The starting design was a 64-residue minibinder of two helices joined by a loop, set against a DUF2489 domain-containing protein from Pseudomonadota. Binding was never measured, and every structure and outcome described here came from computational prediction.

Target sequence: MGIELATLGAWVFSVITAGIAYKAAVRKHSETTKDSDKSIYVAAVTNERAKWREELRKSVAEFCMLSIESSPNIPKLLQLKIDIILRLNPRANDPAFTQRHKFDHEIRESVNAIFAAAKTSNSQVILDQVNKLEGSAQELLKQEWEKSKAEAFSGKVK

Starting binder: SSPEERRLSRRLDREHRVAWDTEEAIDPDSPDYDEQLRRLLEAYRRVKRAKRDYVAQVEREAAQ

Predicted structure:
């Protein structure tokens, strides 16, 4: 688990590094010509996506950790639920696209189930769904790794 | 939930869909590719604002 996340994190760090390079590139390009203006927008989008993905990882971990507490902080769980859902493809709720966005759908279902169960203190549902959520999140992060690798190769946002 | 909470939730859902639709419409071969990326960055900012407003409303109602 941790080795897989560390390996995935190392490959995803190319996206985070691109965010740092964006700041340096903006400064450098403002001092030179504008022949690289397109790369500035690519770096900005890549940086926002890296932040989005890193926040997904953190939000899922914290959501799971807080959901199993005996008296969960419901307002904080709601904030984390929203943060997670906003990082998922909303088309995953459309039956025509559920299989195409399988892990987005699974994460959304688990997060909603955990949140509802936390409000009623249903510990068994929470534990079962936390296990599912961790698995689905790992698969989605794997998919995001493949996307960031493709972006690094092309230098373009897809 | 309150009417205002539901209104802000619908706004958040709408901005979320717009951002993802904007991202999926990106065409690197289009002559306006840079403008498409700029619009995507603005769509991300709109989602952040909609989330902020929704969460603030929920927190207000929970504190009563």
């Amino acid at each position: 688990m941790g080795i897989e996340l560390a390996t995935l994190g190392a490959w995803v760090f190319s996206v985070i590094t691109a965010g740092i390079a964006y700041k340096a590139a903006v400064r450098k390009h403002s001092e030179t010509t504008k022949d690289s203006d397109k790369s500035i927008y690519v770096a900005a989008v890549t940086n926002e996506r890296a932040k989005w993905r890193e926040e997904l990882r953190k939000s899922v971990a914290e959501f799971c950790m807080l959901s199993i507490e005996s008296s969960p902080n419901i307002p904080k769980l709601l904030q984390l639920k929203i943060d997670i859902i906003l990082r998922l493809n909303p088309r995953a709720n459309d039956p025509a696209f559920t299989q195409r966005h399988k892990f987005d759908h699974e994460i959304r279902e688990s997060v909603n189930a955990i949140f509802a169960a936390a409000k009623t203190s249903n510990s068994q549902v929470i534990l079962d769904q936390v296990n599912k959520l961790e698995g689905s999140a790992q698969e989605l992060l794997k998919q995001e790794w493949e996307k960031s690798k493709a972006e690094a190769f092309s230098g373009k946002v897809k | 939930s309150s009417p205002e909470e539901r209104r802000l939730s619908r706004r958040l859902d709408r901005e979320h869909r717009v951002a993802w639709d904007t991202e999926e419409a990106i065409d690197p071969d289009s002559p306006d590719y840079d403008e498409q990326l700029r619009r995507l960055l603005e769509a991300y900012r709109r989602v952040k604002r909609a989330k902020r407003d929704y969460v603030a409303q929920v927190e207000r109602e929970a504190a009563q």

On the binder's first helix, His16 hydrogen-bonded to the backbone of target Leu86 and Leu88, Trp20 lay against target residues 88 to 90, and Asp21 and Glu23 paired with basic side chains. On the second, Leu37, Leu40 and Leu41 covered the target surface around Val45, while Lys48 and Lys51 formed salt bridges with target Glu48 and Asp83. Each step introduced binder mutations into the reference, the best design up to that point.

## Step 1: Tyr54Phe

Under Tyr54Phe, predicted affinity did not move appreciably. Both rings, on the second helix, rested on target Ile82, suggesting that the hydroxyl contributed little. The starting design remained the reference.

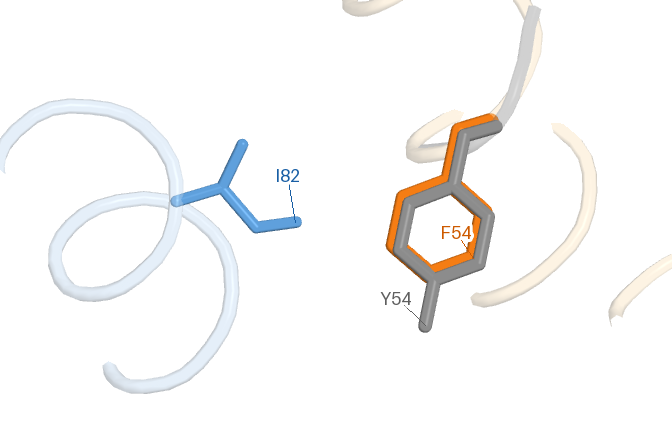
Tyr54Phe beside target Ile82, with the old side chain gray, the new one orange and target residues blue. Each close-up shows one of several predicted models, with close polar atoms joined by dashes; the text follows the consensus of the predictions, so the two can differ.

## Step 2: Tyr54His

Tyr54His gave no clear shift in predicted binding and was set aside. The smaller, more polar ring still reached target Ile82. Elsewhere, binder Glu23 lost its salt bridge to target Lys147 at no evident cost.

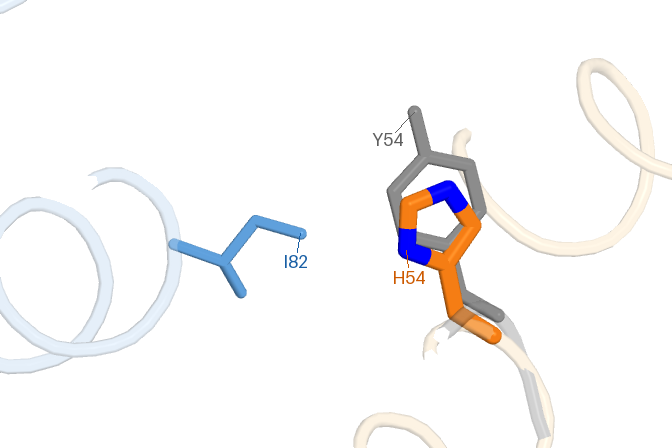
Tyr54His beside target Ile82.

## Step 3: Arg38Ile

With Arg38Ile, computed affinity roughly matched the reference, which was retained. Either side chain leaned from the second helix onto target Tyr41, so this contact apparently needed no positive charge.

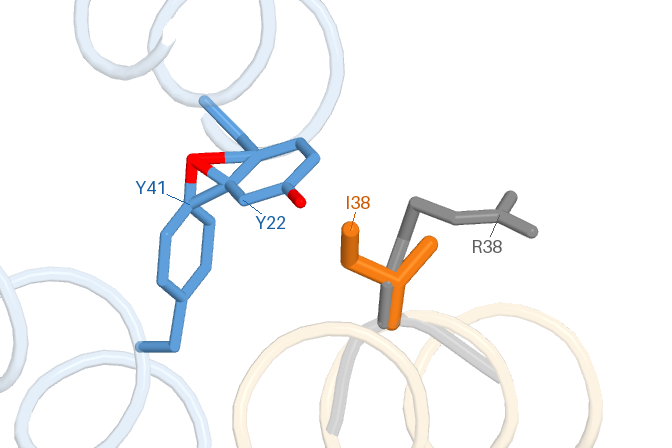
Arg38Ile with target Tyr22 and Tyr41, the old binder superposed on the new pose.

## Step 4: His16Ala/Trp20Ile/Tyr44Leu

For His16Ala/Trp20Ile/Tyr44Leu, the predicted strength of binding shrank, and the variant was dropped. It could not be placed reliably. Alanine cannot make the side-chain hydrogen bonds of His16, and the other mutations removed rings that had covered target residues 88 to 90 and target Glu48 and Trp52. Any of these losses could have mattered.

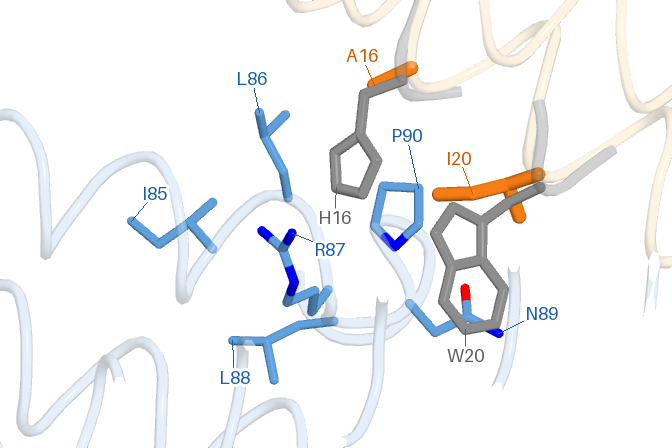
Trp20Ile and His16Ala with target Ile85 to Pro90, superposed on the earlier pose.

## Step 5: Pro28Ala

Under Pro28Ala, modelled affinity stayed about level, leaving the reference in place. Alanine kept this loop position against target Lys156, so the rigid proline ring seemed dispensable. Binder Glu23 again lost its pairing with target Lys147.

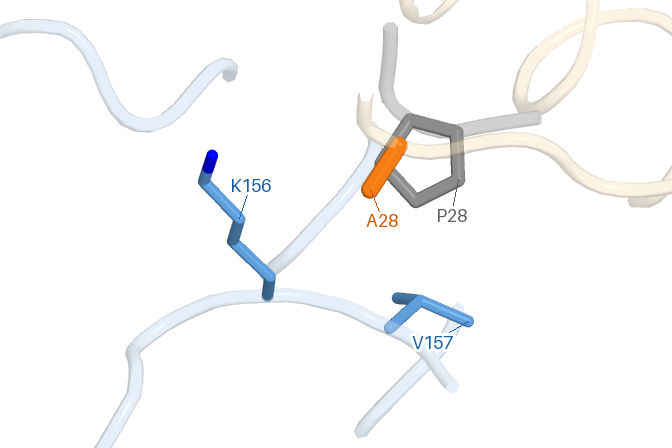
Pro28Ala near target Lys156 and Val157.

## Step 6: Pro28Trp/Lys51Asp

Pro28Trp/Lys51Asp sent predicted binding downward and was discarded. No dependable pose emerged. Aspartate would put a negative charge where Lys51 had paired with target Asp83, making repulsion plausible, although the bulky tryptophan in the loop could also have been responsible.

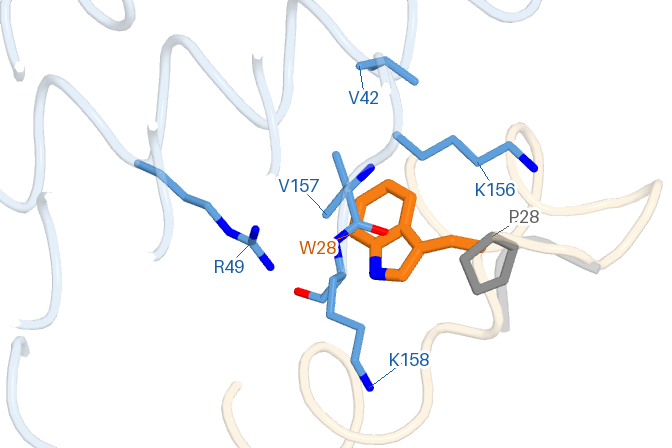
Pro28Trp with target Val42, Arg49 and Lys156 to Lys158, superposed on the earlier pose.

## Step 7: His16Val/Trp20His/Leu37Trp

With His16Val/Trp20His/Leu37Trp, expected affinity decreased, and the reference stood. The variant's placement was uncertain. Leu37 had nestled among target Tyr41, Val42, Val45 and Val157, where tryptophan may have been too large. The hydrogen-bonding side chain at 16 and the broad ring at 20 were replaced at the same time.

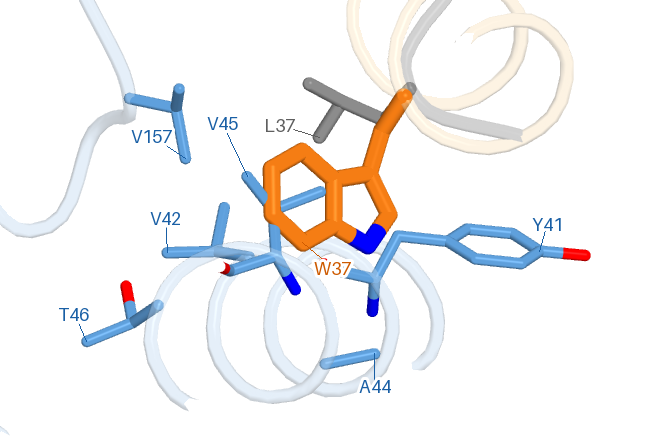
Leu37Trp among target Tyr41, Val42, Ala44, Val45, Thr46 and Val157, superposed on the earlier pose.

## Step 8: Trp20Leu/Glu23Ser/Asp34Tyr

For Trp20Leu/Glu23Ser/Asp34Tyr, predicted binding weakened, and the variant was rejected. Its pose was unresolved. Serine lacks the charge with which Glu23 had engaged target Arg49 and Lys147, leucine offers less surface than tryptophan, and tyrosine added bulk near target Tyr41. Their effects could not be separated.

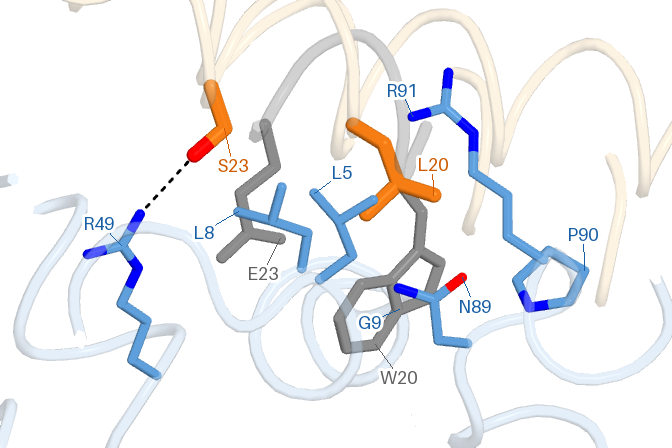
Trp20Leu and Glu23Ser with target Leu5, Leu8, Gly9, Arg49 and Asn89 to Arg91.

## Step 9: Arg17Tyr/Lys51Tyr/Tyr54Met

Under Arg17Tyr/Lys51Tyr/Tyr54Met, computed affinity hardly moved, and the reference was kept. Tyr17 lay against target Pro90 and Arg91, removing a positive charge close to the latter. Tyr51 touched target Leu8 and Leu86 but gave up the Asp83 salt bridge, while Met54 made no lasting contact. Gains and losses may have cancelled.

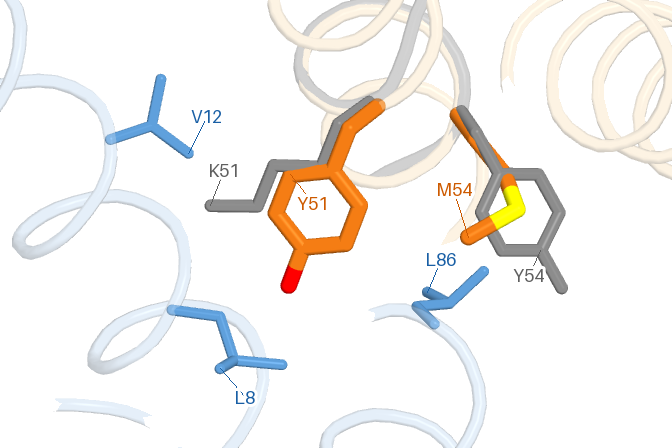
Lys51Tyr and Tyr54Met with target Leu8, Val12 and Leu86, the old binder superposed on the new pose.

## Step 10: Val58Ile/Glu59Tyr

Val58Ile/Glu59Tyr drove predicted binding sharply upward and became the reference. The original residues, near the end of the second helix, had only grazed target Leu78 and Gln79. Ile58 now settled against target Pro75 and Leu78, while Tyr59 covered Pro75 and hydrogen-bonded to Gln79. Binder Ala62 also reached Pro75, although binder Leu37 left target Val157. Together, the larger side chains probably buried an underused nonpolar patch.

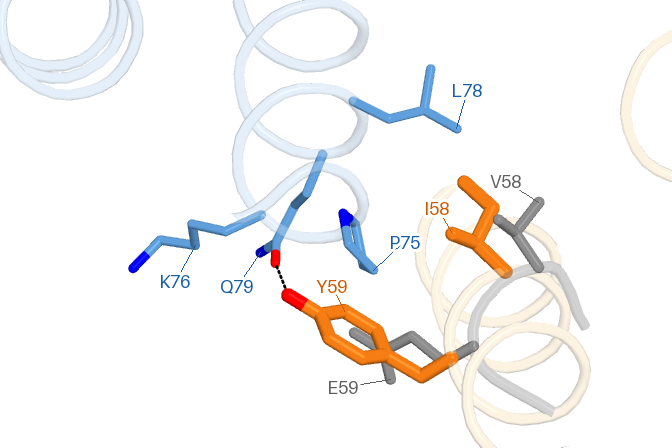
Glu59Tyr and Val58Ile with target Pro75, Lys76, Leu78 and Gln79.

## Step 11: Trp20Phe/Asp21Tyr/Lys51Arg

With Trp20Phe/Asp21Tyr/Lys51Arg, predicted affinity fell far below the reference, and the variant was not kept. Tyrosine removed the charge that had paired Asp21 with target Arg91, while the other mutations preserved a ring at 20 and a positive charge at 51. Without a trustworthy pose, contacts could not explain the drop.

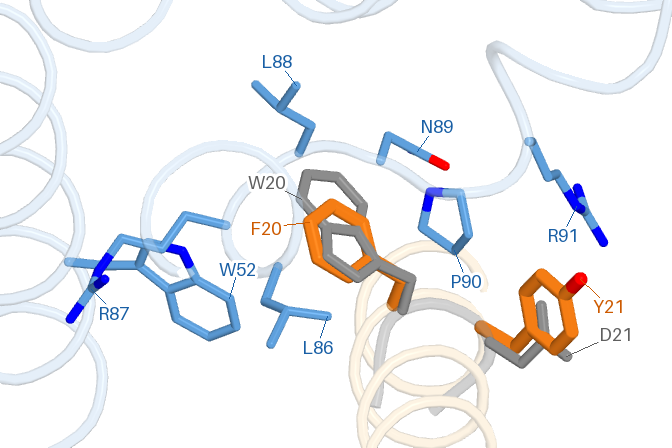
Trp20Phe and Asp21Tyr with target Trp52 and Leu86 to Arg91.

## Step 12: Asp29Glu/Tyr33Glu/Leu41Ile

For Asp29Glu/Tyr33Glu/Leu41Ile, modelled binding strength shrank greatly, so the reference stood. The binder adopted a different pose, with Glu33 paired to target Lys23 and Ile41 merely brushing target Ile16. Previously, Tyr33 had touched target Val42 and hydrogen-bonded to the Val157 backbone, and Leu41 had covered target Ala44 and Val45. Losing these anchors seemed the likelier cause, since loop position 29 had no stable contact either way.

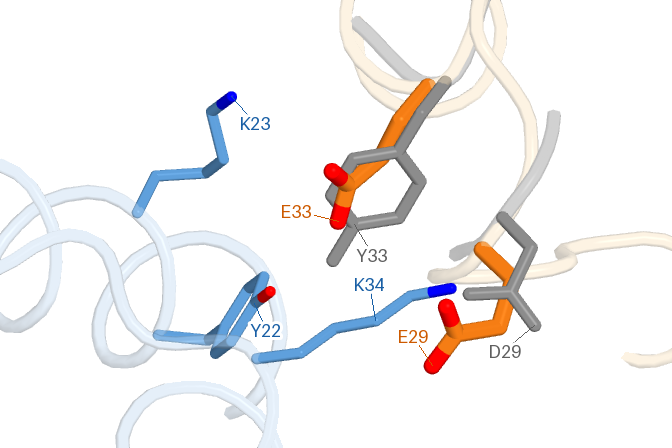
Tyr33Glu and Asp29Glu with target Tyr22, Lys23 and Lys34, the old binder superposed on the new pose.

## Step 13: His16Gln/Leu41Met/Ile58Leu

Under His16Gln/Leu41Met/Ile58Leu, predicted affinity moved steeply downward, and the variant was abandoned. Gln16 kept the backbone hydrogen bond to target Leu86 but lost that to Leu88, and Leu58 shifted from target Pro75 and Leu78 to Ile82. Met41 held its contacts and added target Glu48. Binder Trp20 also lost target Leu88, and binder Lys51 approached the like-charged target Arg87. Similar side chains thus appeared to fit differently, though none was tested alone.

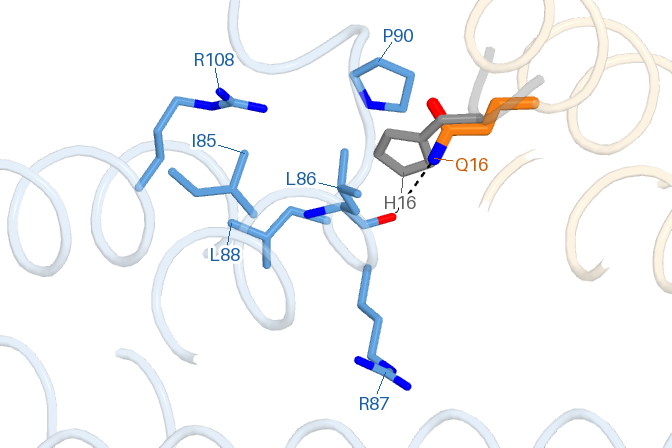
His16Gln with target Ile85 to Leu88, Pro90 and Arg108.

## Step 14: Trp20Phe/Asp21Tyr/Tyr54Leu

Trp20Phe/Asp21Tyr/Tyr54Leu moved predicted binding upward and was carried forward. Phe20 still covered target residues 88 to 90, Tyr21 replaced the salt bridge to target Arg91 with packing, and Leu54 stayed on target Ile82. Binder Leu37 regained target Val157, while Ile58 lost target Pro75. An aromatic face can suit arginine's flat guanidinium group, but the first two mutations had also featured in step 11, so their effect evidently depended on context.

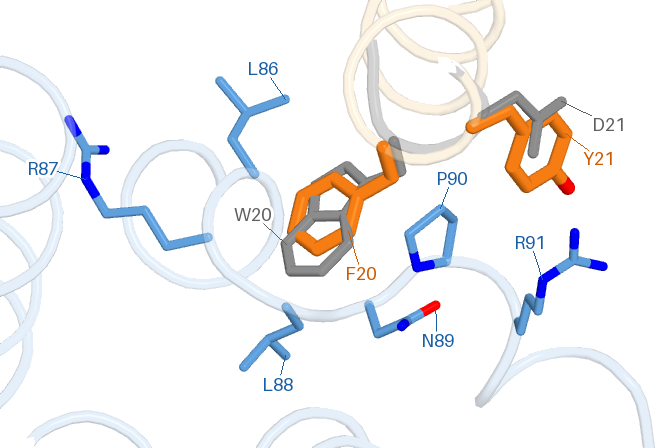
Trp20Phe and Asp21Tyr with target Leu86 to Arg91.

## Step 15: Leu37Phe/Arg38Leu

With Leu37Phe/Arg38Leu, computed affinity decreased greatly, and the reference was retained. The binder shifted, taking Phe37 to target Val15 and Gly19 and leaving Leu38 without a stable partner. Binder Glu23 lost target Arg49, and new contacts elsewhere did not compensate. Because position 38 had tolerated isoleucine, an oversized ring at 37 was the likelier cause.

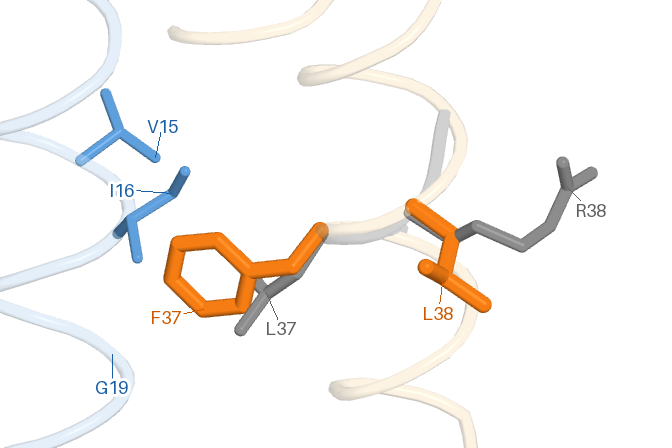
Leu37Phe and Arg38Leu with target Val15, Ile16 and Gly19, the old binder superposed on the new pose.

## Step 16: Phe20Tyr/Asp34Asn/Lys48Glu

For Phe20Tyr/Asp34Asn/Lys48Glu, the predicted strength of binding persisted, and the mutations were not adopted. Tyr20 added a hydrogen bond to the target Arg87 backbone. Asn34 stayed on target Tyr41, exchanging a hydrogen bond to Ser39 for contact with Lys38. The charge reversal at binder position 48 traded a salt bridge with target Glu48 for one with Arg87, but approached target Glu55. These exchanges may have balanced out.

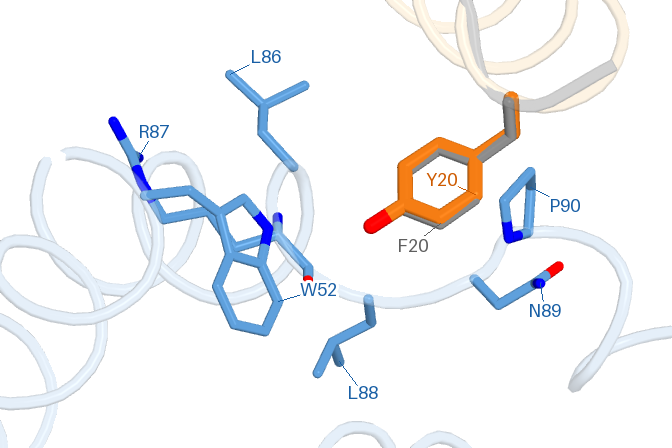
Phe20Tyr with target Trp52 and Leu86 to Pro90.

## Step 17: Lys51Arg

Under Lys51Arg, predicted affinity rose, giving a new reference. Like lysine, arginine paired with target Asp83 and lay against Leu86, so the contacts alone did not explain the gain, although its broader charged group may have fitted better. This design differed from that of step 11 only by Tyr54Leu, which suggested that leucine at 54 allowed the other three mutations to work together.

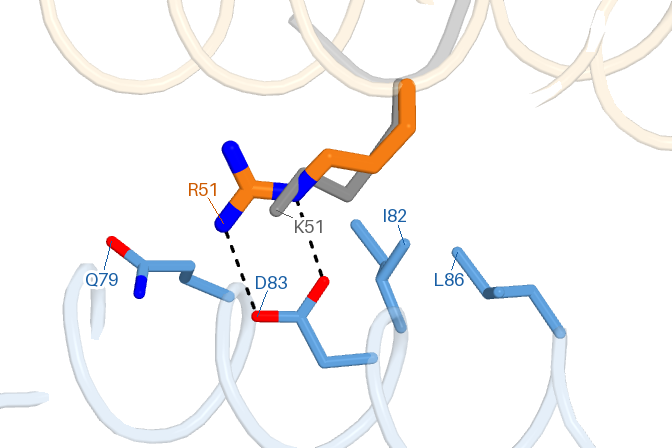
Lys51Arg with target Gln79, Ile82, Asp83 and Leu86.

## Step 18: Glu24Val/Leu37Val/Tyr59Trp

Glu24Val/Leu37Val/Tyr59Trp sent modelled binding sharply downward and was discarded. No credible pose was found. Val24 could not keep the salt bridge that Glu24 now made with target Arg91, Val37 may have underfilled the site around target Val45, and Trp59 changed the ring that had engaged target Pro75 and Gln79. No single cause could be assigned.

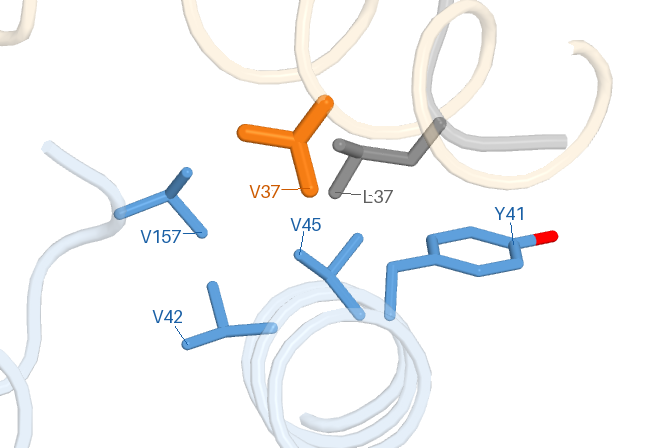
Leu37Val among target Tyr41, Val42, Val45 and Val157.

## Step 19: Arg38Tyr/Ile58Phe

With Arg38Tyr/Ile58Phe, predicted affinity decreased, and the reference stood. Tyr38 and Phe58 kept their respective partners, target Tyr41 and Leu78, and binder Phe20 gained target Arg87. Binder Tyr59, however, no longer packed against target Gln79, perhaps because of the neighbouring ring at 58.

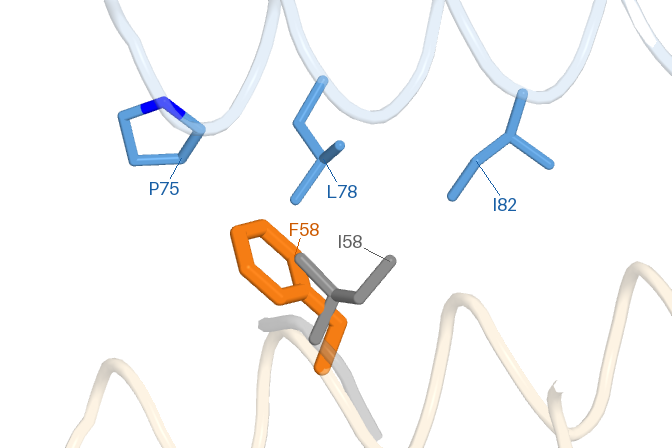
Ile58Phe with target Pro75, Leu78 and Ile82.

## The resulting design

The best design came from step 17 and carried Trp20Phe/Asp21Tyr/Lys51Arg/Tyr54Leu/Val58Ile/Glu59Tyr. It was predicted to bind far better than the start, with a confidently modelled interface.

Final binder: SSPEERRLSRRLDREHRVAFYTEEAIDPDSPDYDEQLRRLLEAYRRVKRARRDLVAQIYREAAQ

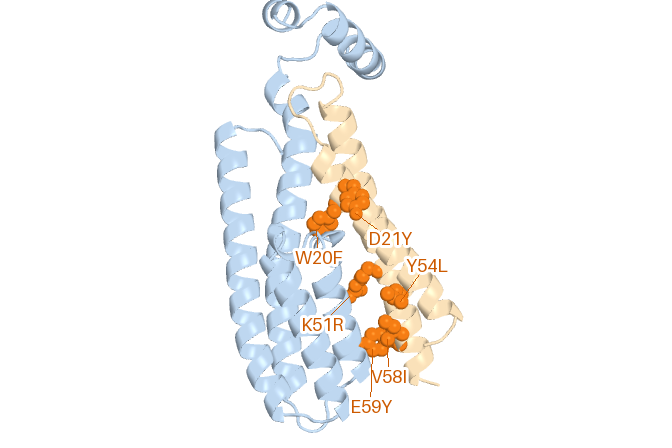
The final complex, with the target pale blue, the binder pale orange and side chains differing from the start as orange spheres.

On the first helix, the predictions favored His16 for hydrogen bonding to the target backbone, a six-membered aromatic ring at 20 over target residues 88 to 90, Tyr21 against target Arg91, and glutamates at 23 and 24 facing target Arg49 and Arg91. On the second, they favored Tyr33 by target Val157, leucines at 37 and 41 over target Val45, Arg51 opposite target Asp83, and Leu54 on target Ile82. The largest predicted gain came from Ile58 and Tyr59 together, at target Pro75, Leu78 and Gln79.

Binder positions 28, 38 and 54 tolerated some single mutations. The predictions argued against replacing His16 or Leu37, aliphatic residues at 20, acidic ones at 33 or 51, and leucine or phenylalanine at 58, although each of these was seen only alongside other mutations.